# Stepwise replacements in a nanobody modelled against a probable nicotinate-nucleotide adenylyltransferase

The target was the probable nicotinate-nucleotide adenylyltransferase of Endomicrobium trichonymphae.

Target sequence: MHKVAIFGGSFDPVHKSHIQIAKLAFKSLDLKKMIFVIAYTPPHKTKQYAYIEDRISMLKLATGNMQKTEISLYEAQKLETVYSYQTLDYFNSLYPEDEIYMVIGSDSLLDLPIWNNIDYMAGRYKFIVAKRHGFDEVNKNVKYLDRCVFIDKETEDISSTEIRRLVKEDYKKAVSMLNKKVYNYIIQNGLYK

Starting nanobody, numbered sequentially along the chain: QVQLQESGGGLVQAGGSLRLSCAASGSISSGYAMGWYRQAPGKEREFVAAIEYKGNADYADSVKGRFTISRDNAKNTVYLQMNSLKPEDTAVYYCAVENVLTDLVSYWGQGTQVTVSS

A model of the two together, with the target as the first chain:
């Protein structure tokens, strides 16, 4: 029995914290595979966000030196909101003999009880919890703690929203948050201007 | 379940101002941003503004300089100050809660109507 991790998001753009989380998950759990699931970007996020093709390219650039990684368009091809339990069920059907893990940040851990269909998900799947800088990941009152595997090193507190703003306003700060190849791609293609 | 309640919509003359509020029924952790989207009749829902727990804010180009987003973390409330309103700002405005790591909307409010008359 092997371990497969699902890391969902817009990756708009993918940044250092995303990659750091992925690397720490591989080290901590000896993963067979990590699948980056690119979310559908519905029309309500237009104008200030990269098209799916650019997000795929940036994610490939950021993960190109990492073995056992894959990019999935499962959610993007649905052209509608896909809940996390639907995505996990899909990958469970592809890897029926493997343990399925979902990557989450510790800064979101306390909100697990508010997720759609969380009791179903926590009964079937486990969570990899990445420690975000400045956030405590362990709390005795956290529901579903028995379904969580904690990464023991902090990751940087970087957001794609901050990067999208900083590309316009403070180039030097934006560059420090990105893989060099992803940064070059953003500049060469005029993204987030 | 977190519930989002918008308020402050209404009818206003062009050039006027409104302040929208959105209160969450439960505590929203620092892993979430709060924001506003809008949808005019016959158009797609579009991003207006969002603000992270730490105060990082982002705005659609069409509202920069006119709209200001803020949040009160102790009250789990986000505000949108809308100045210099134009008829094209007429829409239903939706509060949203977004996961910062994934950049995805987790929860939507039911919306509040803003109508700007010429």

All structures and binding outcomes described here were computed, and none was measured experimentally.

## Step 1: E52K

Replacing Glu52 in the nanobody's CDR2 with lysine was expected to reduce affinity. The glutamate had formed a hydrogen bond with Ser159, in a target loop. The variant could not be placed reliably on the target, so its contacts were unknown. Lysine reverses the charge and cannot accept a hydrogen bond through its side chain, either of which may have mattered.

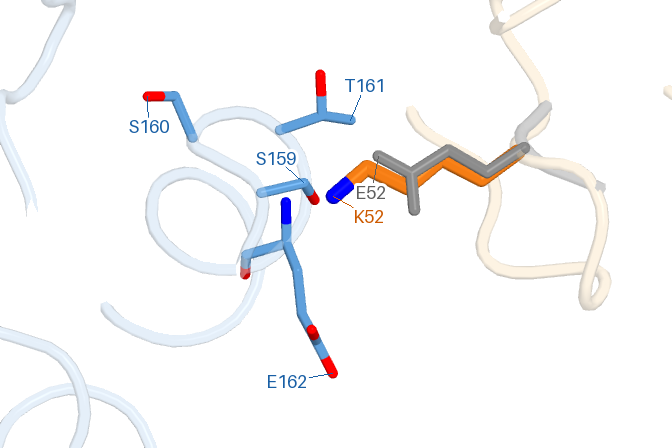
E52K overlaid on the earlier design's pose near target Ser159, Thr161 and Glu162, with the old side chain in gray, the new one in orange and target residues in blue. In every panel, a dashed line is a polar contact in that particular model; some don't hold up in repeat predictions, and the text doesn't count them.

## Step 2: L104F

With phenylalanine in place of Leu104 in CDR3, predicted binding was reduced. Both side chains rested against target Ala39, but two neighbours in the binder were disturbed: Thr102 no longer lay against target Gly9, and Asp103 lost its hydrogen bond to target Thr161. The larger, rigid ring may have shifted the loop without gaining a new partner.

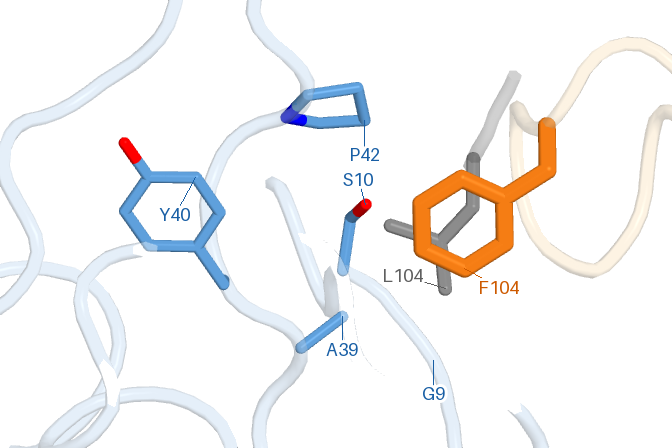
L104F with target Gly9, Ser10, Ala39 and Pro42.

## Step 3: D103I

The CDR3 replacement D103I was predicted to be severely damaging. Asp103 had made a salt bridge with target Arg164 and a hydrogen bond with target Thr161, although it also sat near the like-charged target Asp12. No dependable binding arrangement emerged for the variant. Isoleucine can make neither polar interaction, and their loss probably outweighed any relief from repulsion.

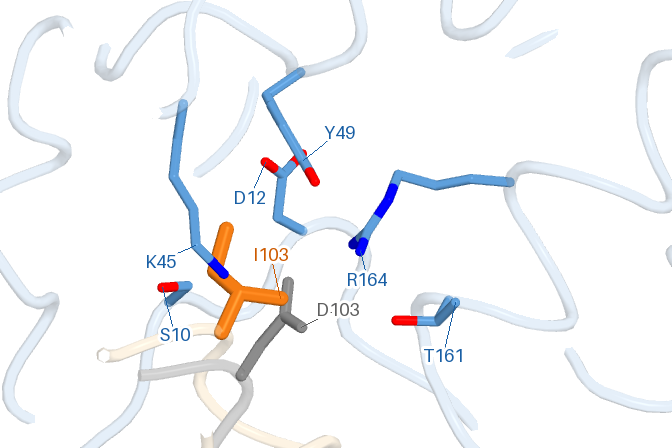
D103I overlaid on the earlier design's pose, with target Asp12, Thr161 and Arg164.

## Step 4: D103Y

Tyrosine at the same position also underperformed the working design by a wide margin in silico. Again, the position of the nanobody on the target was uncertain. Tyrosine offers a hydroxyl group, but it is bulky and uncharged, so it could not have reproduced the aspartate's salt bridge with target Arg164.

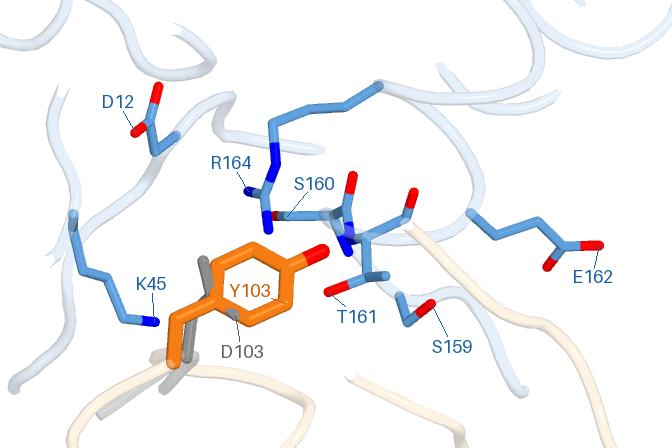
D103Y overlaid on the earlier design's pose, with target Asp12, Lys45, Thr161 and Arg164.

## Step 5: Y32I

Predicted binding was essentially unchanged by Y32I in CDR1. Tyr32 had leaned against Ser108 and Asp111 in a target helix, whereas isoleucine only grazed target Asp107. Elsewhere, binder Asp58 gained a salt bridge with target Arg164, and binder Asp103 lost its hydrogen bond to target Thr161. The aromatic ring thus seemed dispensable on this polar surface. The starting sequence remained the working design.

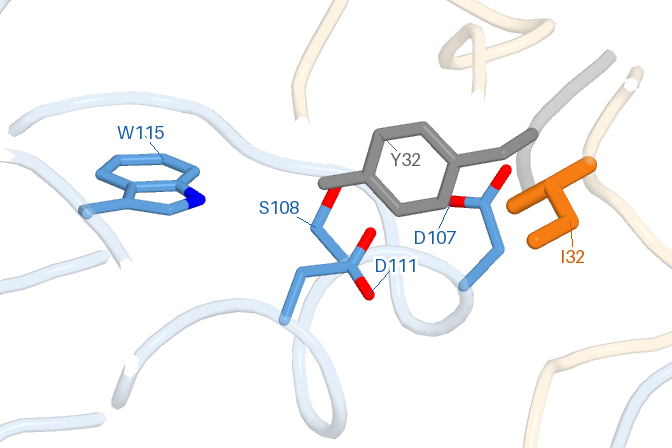
Y32I with target Asp107, Ser108, Asp111 and Trp115.

## Step 6: D58E

Lengthening Asp58 in CDR2 to glutamate was expected to enhance affinity. The aspartate had made only marginal contact with target Gln48, Thr161, Arg164 and Lys168. Glutamate settled against Thr161 and formed a salt bridge with Arg164, although binder Asp103 gave up its hydrogen bond to Thr161. The extra methylene group probably brought the same negative charge within better reach of the arginine. D58E was carried into the working design.

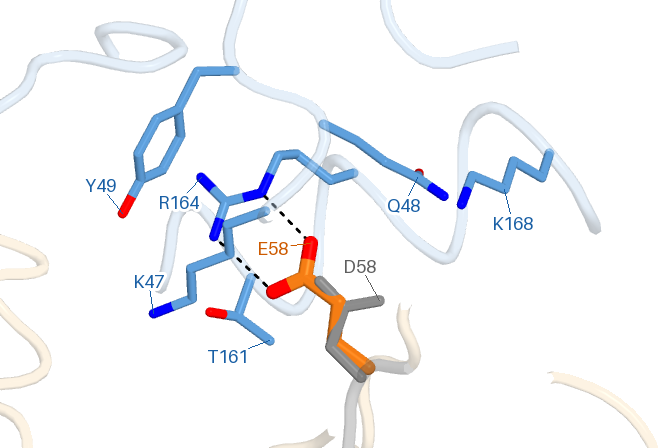
D58E with target Gln48, Thr161, Arg164 and Lys168.

## Step 7: L104M

The variant with methionine at CDR3 position 104 underperformed the working design in silico. Like leucine, methionine touched target Ala39, and no other contact changed, so the contacts did not explain the result. Taken with L104F, it suggested that leucine's compact, branched shape suited the site better than a ring or a flexible chain.

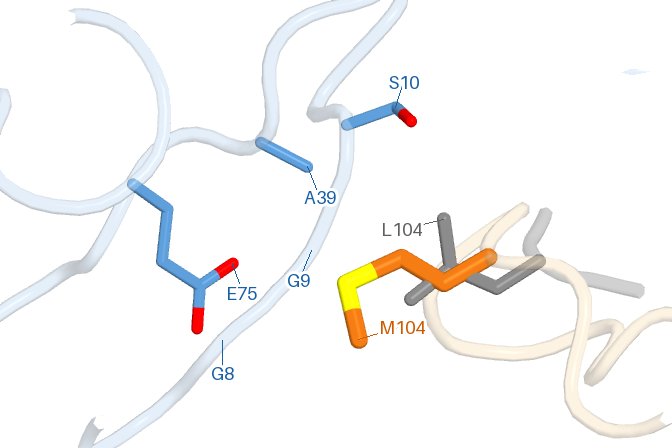
L104M with target Gly8, Gly9, Ser10 and Ala39.

## Step 8: Y32K

Lysine in place of Tyr32 was predicted to be advantageous. Where the tyrosine had simply rested against target Ser108 and Asp111, lysine formed a salt bridge with Asp111 and a hydrogen bond to the backbone of Asp107. Binder Ser29 lost its own bond to that backbone, while binder Lys54 gained a salt bridge with target Glu162. Since isoleucine had brought no predicted gain, the benefit probably came from matching a positive charge to this acidic helix. The working design now carried D58E+Y32K.

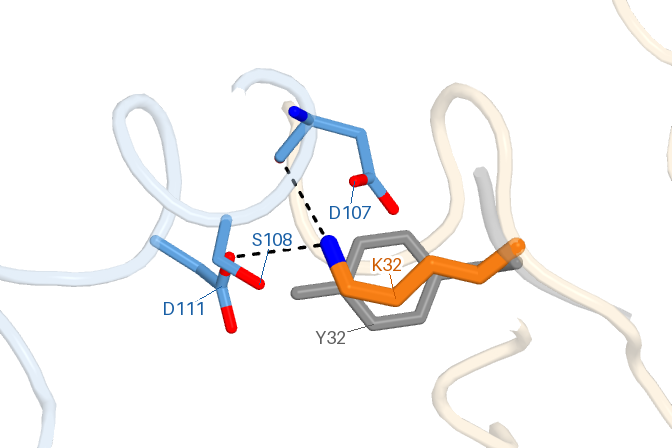
Y32K with target Asp107, Ser108 and Asp111.

## Step 9: D103R

Arginine at CDR3 position 103 was expected to reduce affinity sharply. In the working design, Asp103 had kept its salt bridge with target Arg164, and the variant could not be assigned a trustworthy orientation. Charge reversal would remove that attraction and could set two arginines against each other. The nearby target Asp12 apparently offered no adequate alternative partner.

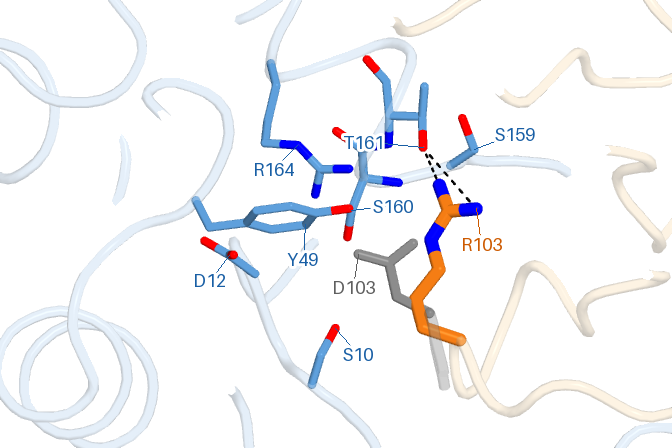
D103R with target Asp12, Thr161 and Arg164.

## Step 10: L101V

Shortening Leu101 in CDR3 to valine greatly reduced predicted binding. Leucine had nestled among target Phe7, Ile21 and Ile104, a hydrophobic group contributed by strands and a helix. Valine kept the contact with Phe7 and the backbone hydrogen bond to target His18, but lost both isoleucines and touched target Arg132 instead. New contacts from binder Ser29 and Lys32 to target Asp107 did not compensate. Valine was probably too short to fill the pocket.

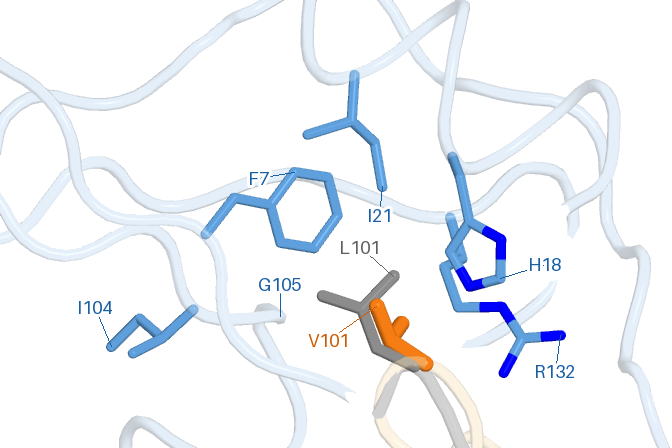
L101V with target Phe7, His18, Ile21, Ile104 and Arg132.

## Step 11: G31S

In CDR1, G31S was predicted to be damaging. Gly31 of the working design had used its backbone to form a hydrogen bond with target Arg132. Serine lost this bond and instead lay against target Asp107 and hydrogen-bonded to it, while binder Leu101 gained contact with Arg132. The added contacts may have come at the cost of a loop conformation that glycine adopts more easily.

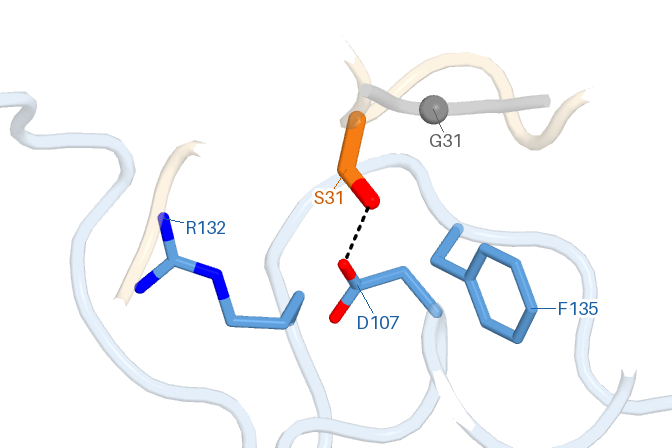
G31S with target Asp107, Arg132 and Phe135.

## Step 12: G31L

Leucine at position 31 likewise underperformed glycine in silico. It pressed against target Asp107 and Arg132, but the backbone hydrogen bond to Arg132 disappeared. Other contacts also shifted: binder Phe47 moved from target Lys47 to Tyr49, and binder Glu98 lost its salt bridge with target Lys47. The backbone of binder Tyr59 gained a hydrogen bond to target Gln48, and binder Leu101 came to rest against target His18. A hydrophobic group between charged residues may have compounded the loss of glycine.

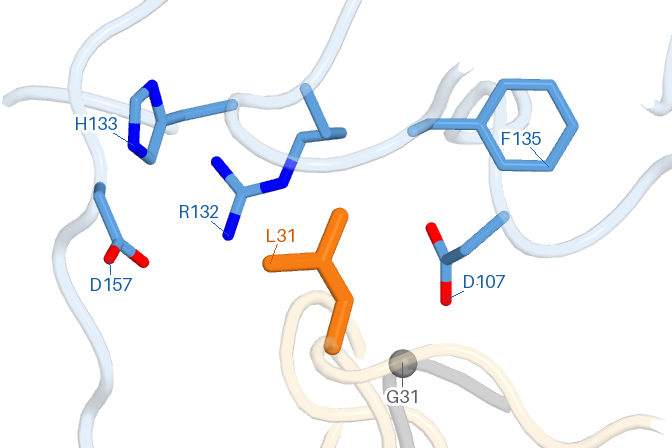
G31L with target Asp107, Arg132 and Phe135.

## Step 13: G31N

Predicted binding was also reduced when asparagine replaced Gly31. It touched target Asp107 but did not retain the backbone hydrogen bond to target Arg132. Small polar, larger polar and hydrophobic side chains had now all lost that bond, which suggested that this position depended on its backbone geometry more than on side-chain chemistry.

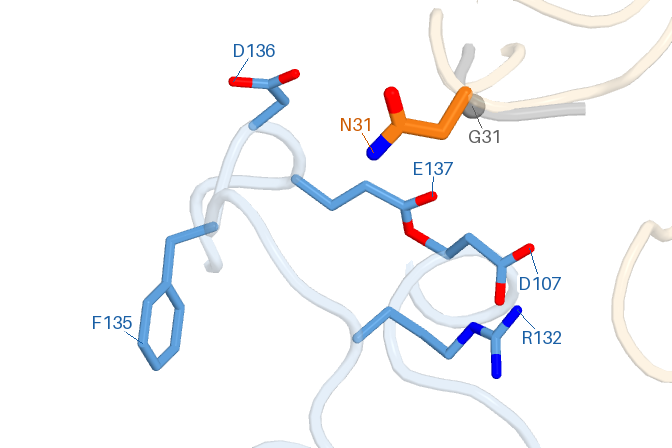
G31N with target Asp107, Arg132, Phe135 and Asp136.

## Step 14: E98R

The variant with arginine in place of Glu98 in CDR3 outperformed the working design in silico. Glutamate had formed a salt bridge with target Lys47. Arginine gave this up and made hydrogen bonds to target Tyr49 and Thr161, despite lying near the like-charged target Arg164. Binder Phe47 shifted from target Lys47 to Tyr49, and binder Lys54 drew against target Asp157. The reach and hydrogen-bond donors of arginine seemed to outweigh the electrostatic cost, perhaps because binder Glu58 and Asp103 already paired with Arg164. The working design became D58E+Y32K+E98R.

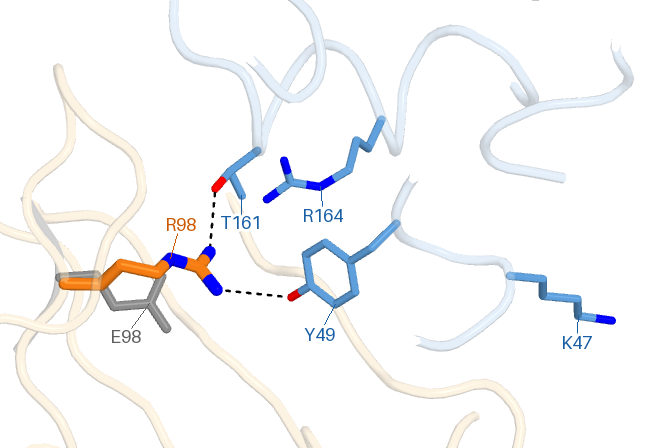
E98R with target Lys47, Tyr49, Thr161 and Arg164.

## Step 15: D103S

Serine at position 103 was predicted to be highly damaging. The salt bridge with target Arg164 vanished, and the serine only brushed target Ser10 and Ser160. Binder Arg98 also lost its hydrogen bond to target Tyr49. Because a small polar residue fared poorly, as isoleucine, tyrosine and arginine had, the common cause was probably loss of the negative charge rather than excess bulk.

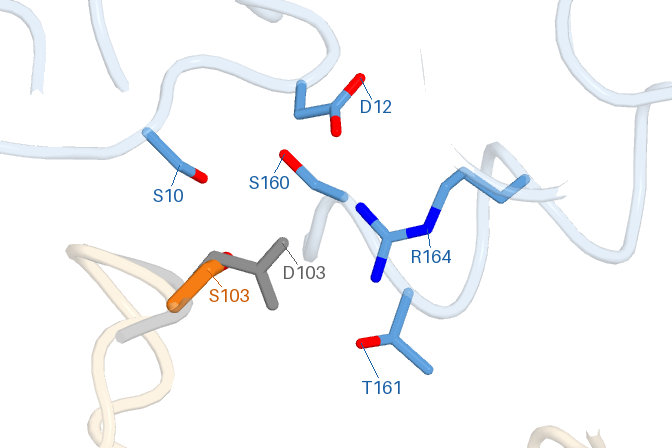
D103S with target Ser10, Ser160, Thr161 and Arg164.

## Step 16: S29T

The CDR1 replacement S29T was predicted to be tolerated, with no clear gain or loss. Neither serine nor threonine contacted the target consistently at this stage, which probably explained why an added methyl group mattered little. Elsewhere, binder Lys54 eased away from target Asp157, binder Glu58 lost a hydrogen bond to target Tyr49, and binder Thr102 lost a backbone hydrogen bond to target Ser10. These changes had no evident net effect, and Ser29 was retained.

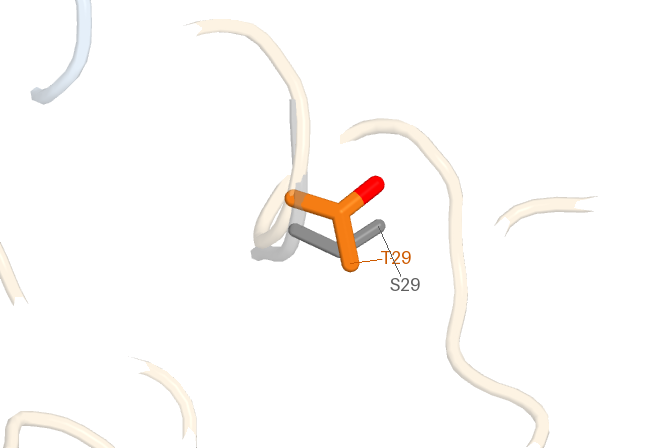
S29T, with no target residue close enough to be drawn.

## Final design

The best design overall carried D58E+Y32K+E98R. It far outperformed the starting nanobody in silico, and its interface was predicted with confidence.

Final sequence: QVQLQESGGGLVQAGGSLRLSCAASGSISSGKAMGWYRQAPGKEREFVAAIEYKGNAEYADSVKGRFTISRDNAKNTVYLQMNSLKPEDTAVYYCAVRNVLTDLVSYWGQGTQVTVSS

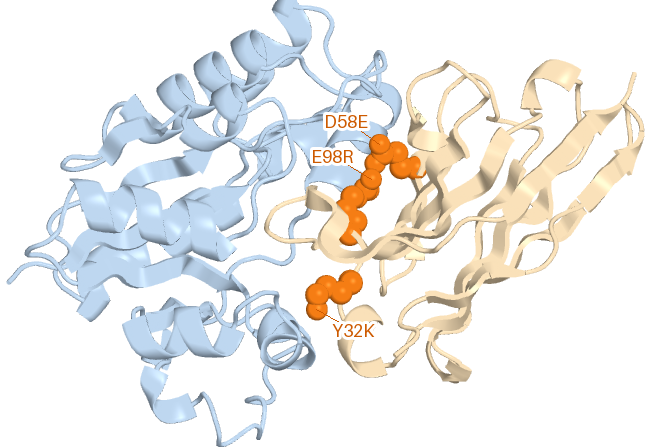
The whole final complex, with the target in pale blue, the binder in pale orange and the side chains that differ from the start as orange spheres.

## What the predictions favored against this target

The predictions favored a CDR3 with both a hydrophobic and an acidic anchor. Binder Leu101 reached the pocket formed by target Phe7, Ile21 and Ile104, and binder Asp103 paired with target Arg164. Shortening the leucine to valine, or making any tested replacement of the aspartate, caused the largest predicted losses. Beside target Ala39, leucine at binder position 104 was preferred to phenylalanine or methionine.

Around these anchors, the models favored long, charged side chains that could reach polar partners. Lysine at binder position 32 complemented the helix bearing target Asp107 and Asp111, glutamate at position 58 reached target Arg164, and arginine at position 98 hydrogen-bonded to target Tyr49 and Thr161. Binder Lys54 paired with target Asp157 and Glu162, although it was never varied.

The predictions also argued against putting lysine in place of binder Glu52, which bonded to target Ser159, and against adding a side chain at binder Gly31, where new contacts did not make up for the loss of glycine. Binder position 29 accepted either serine or threonine.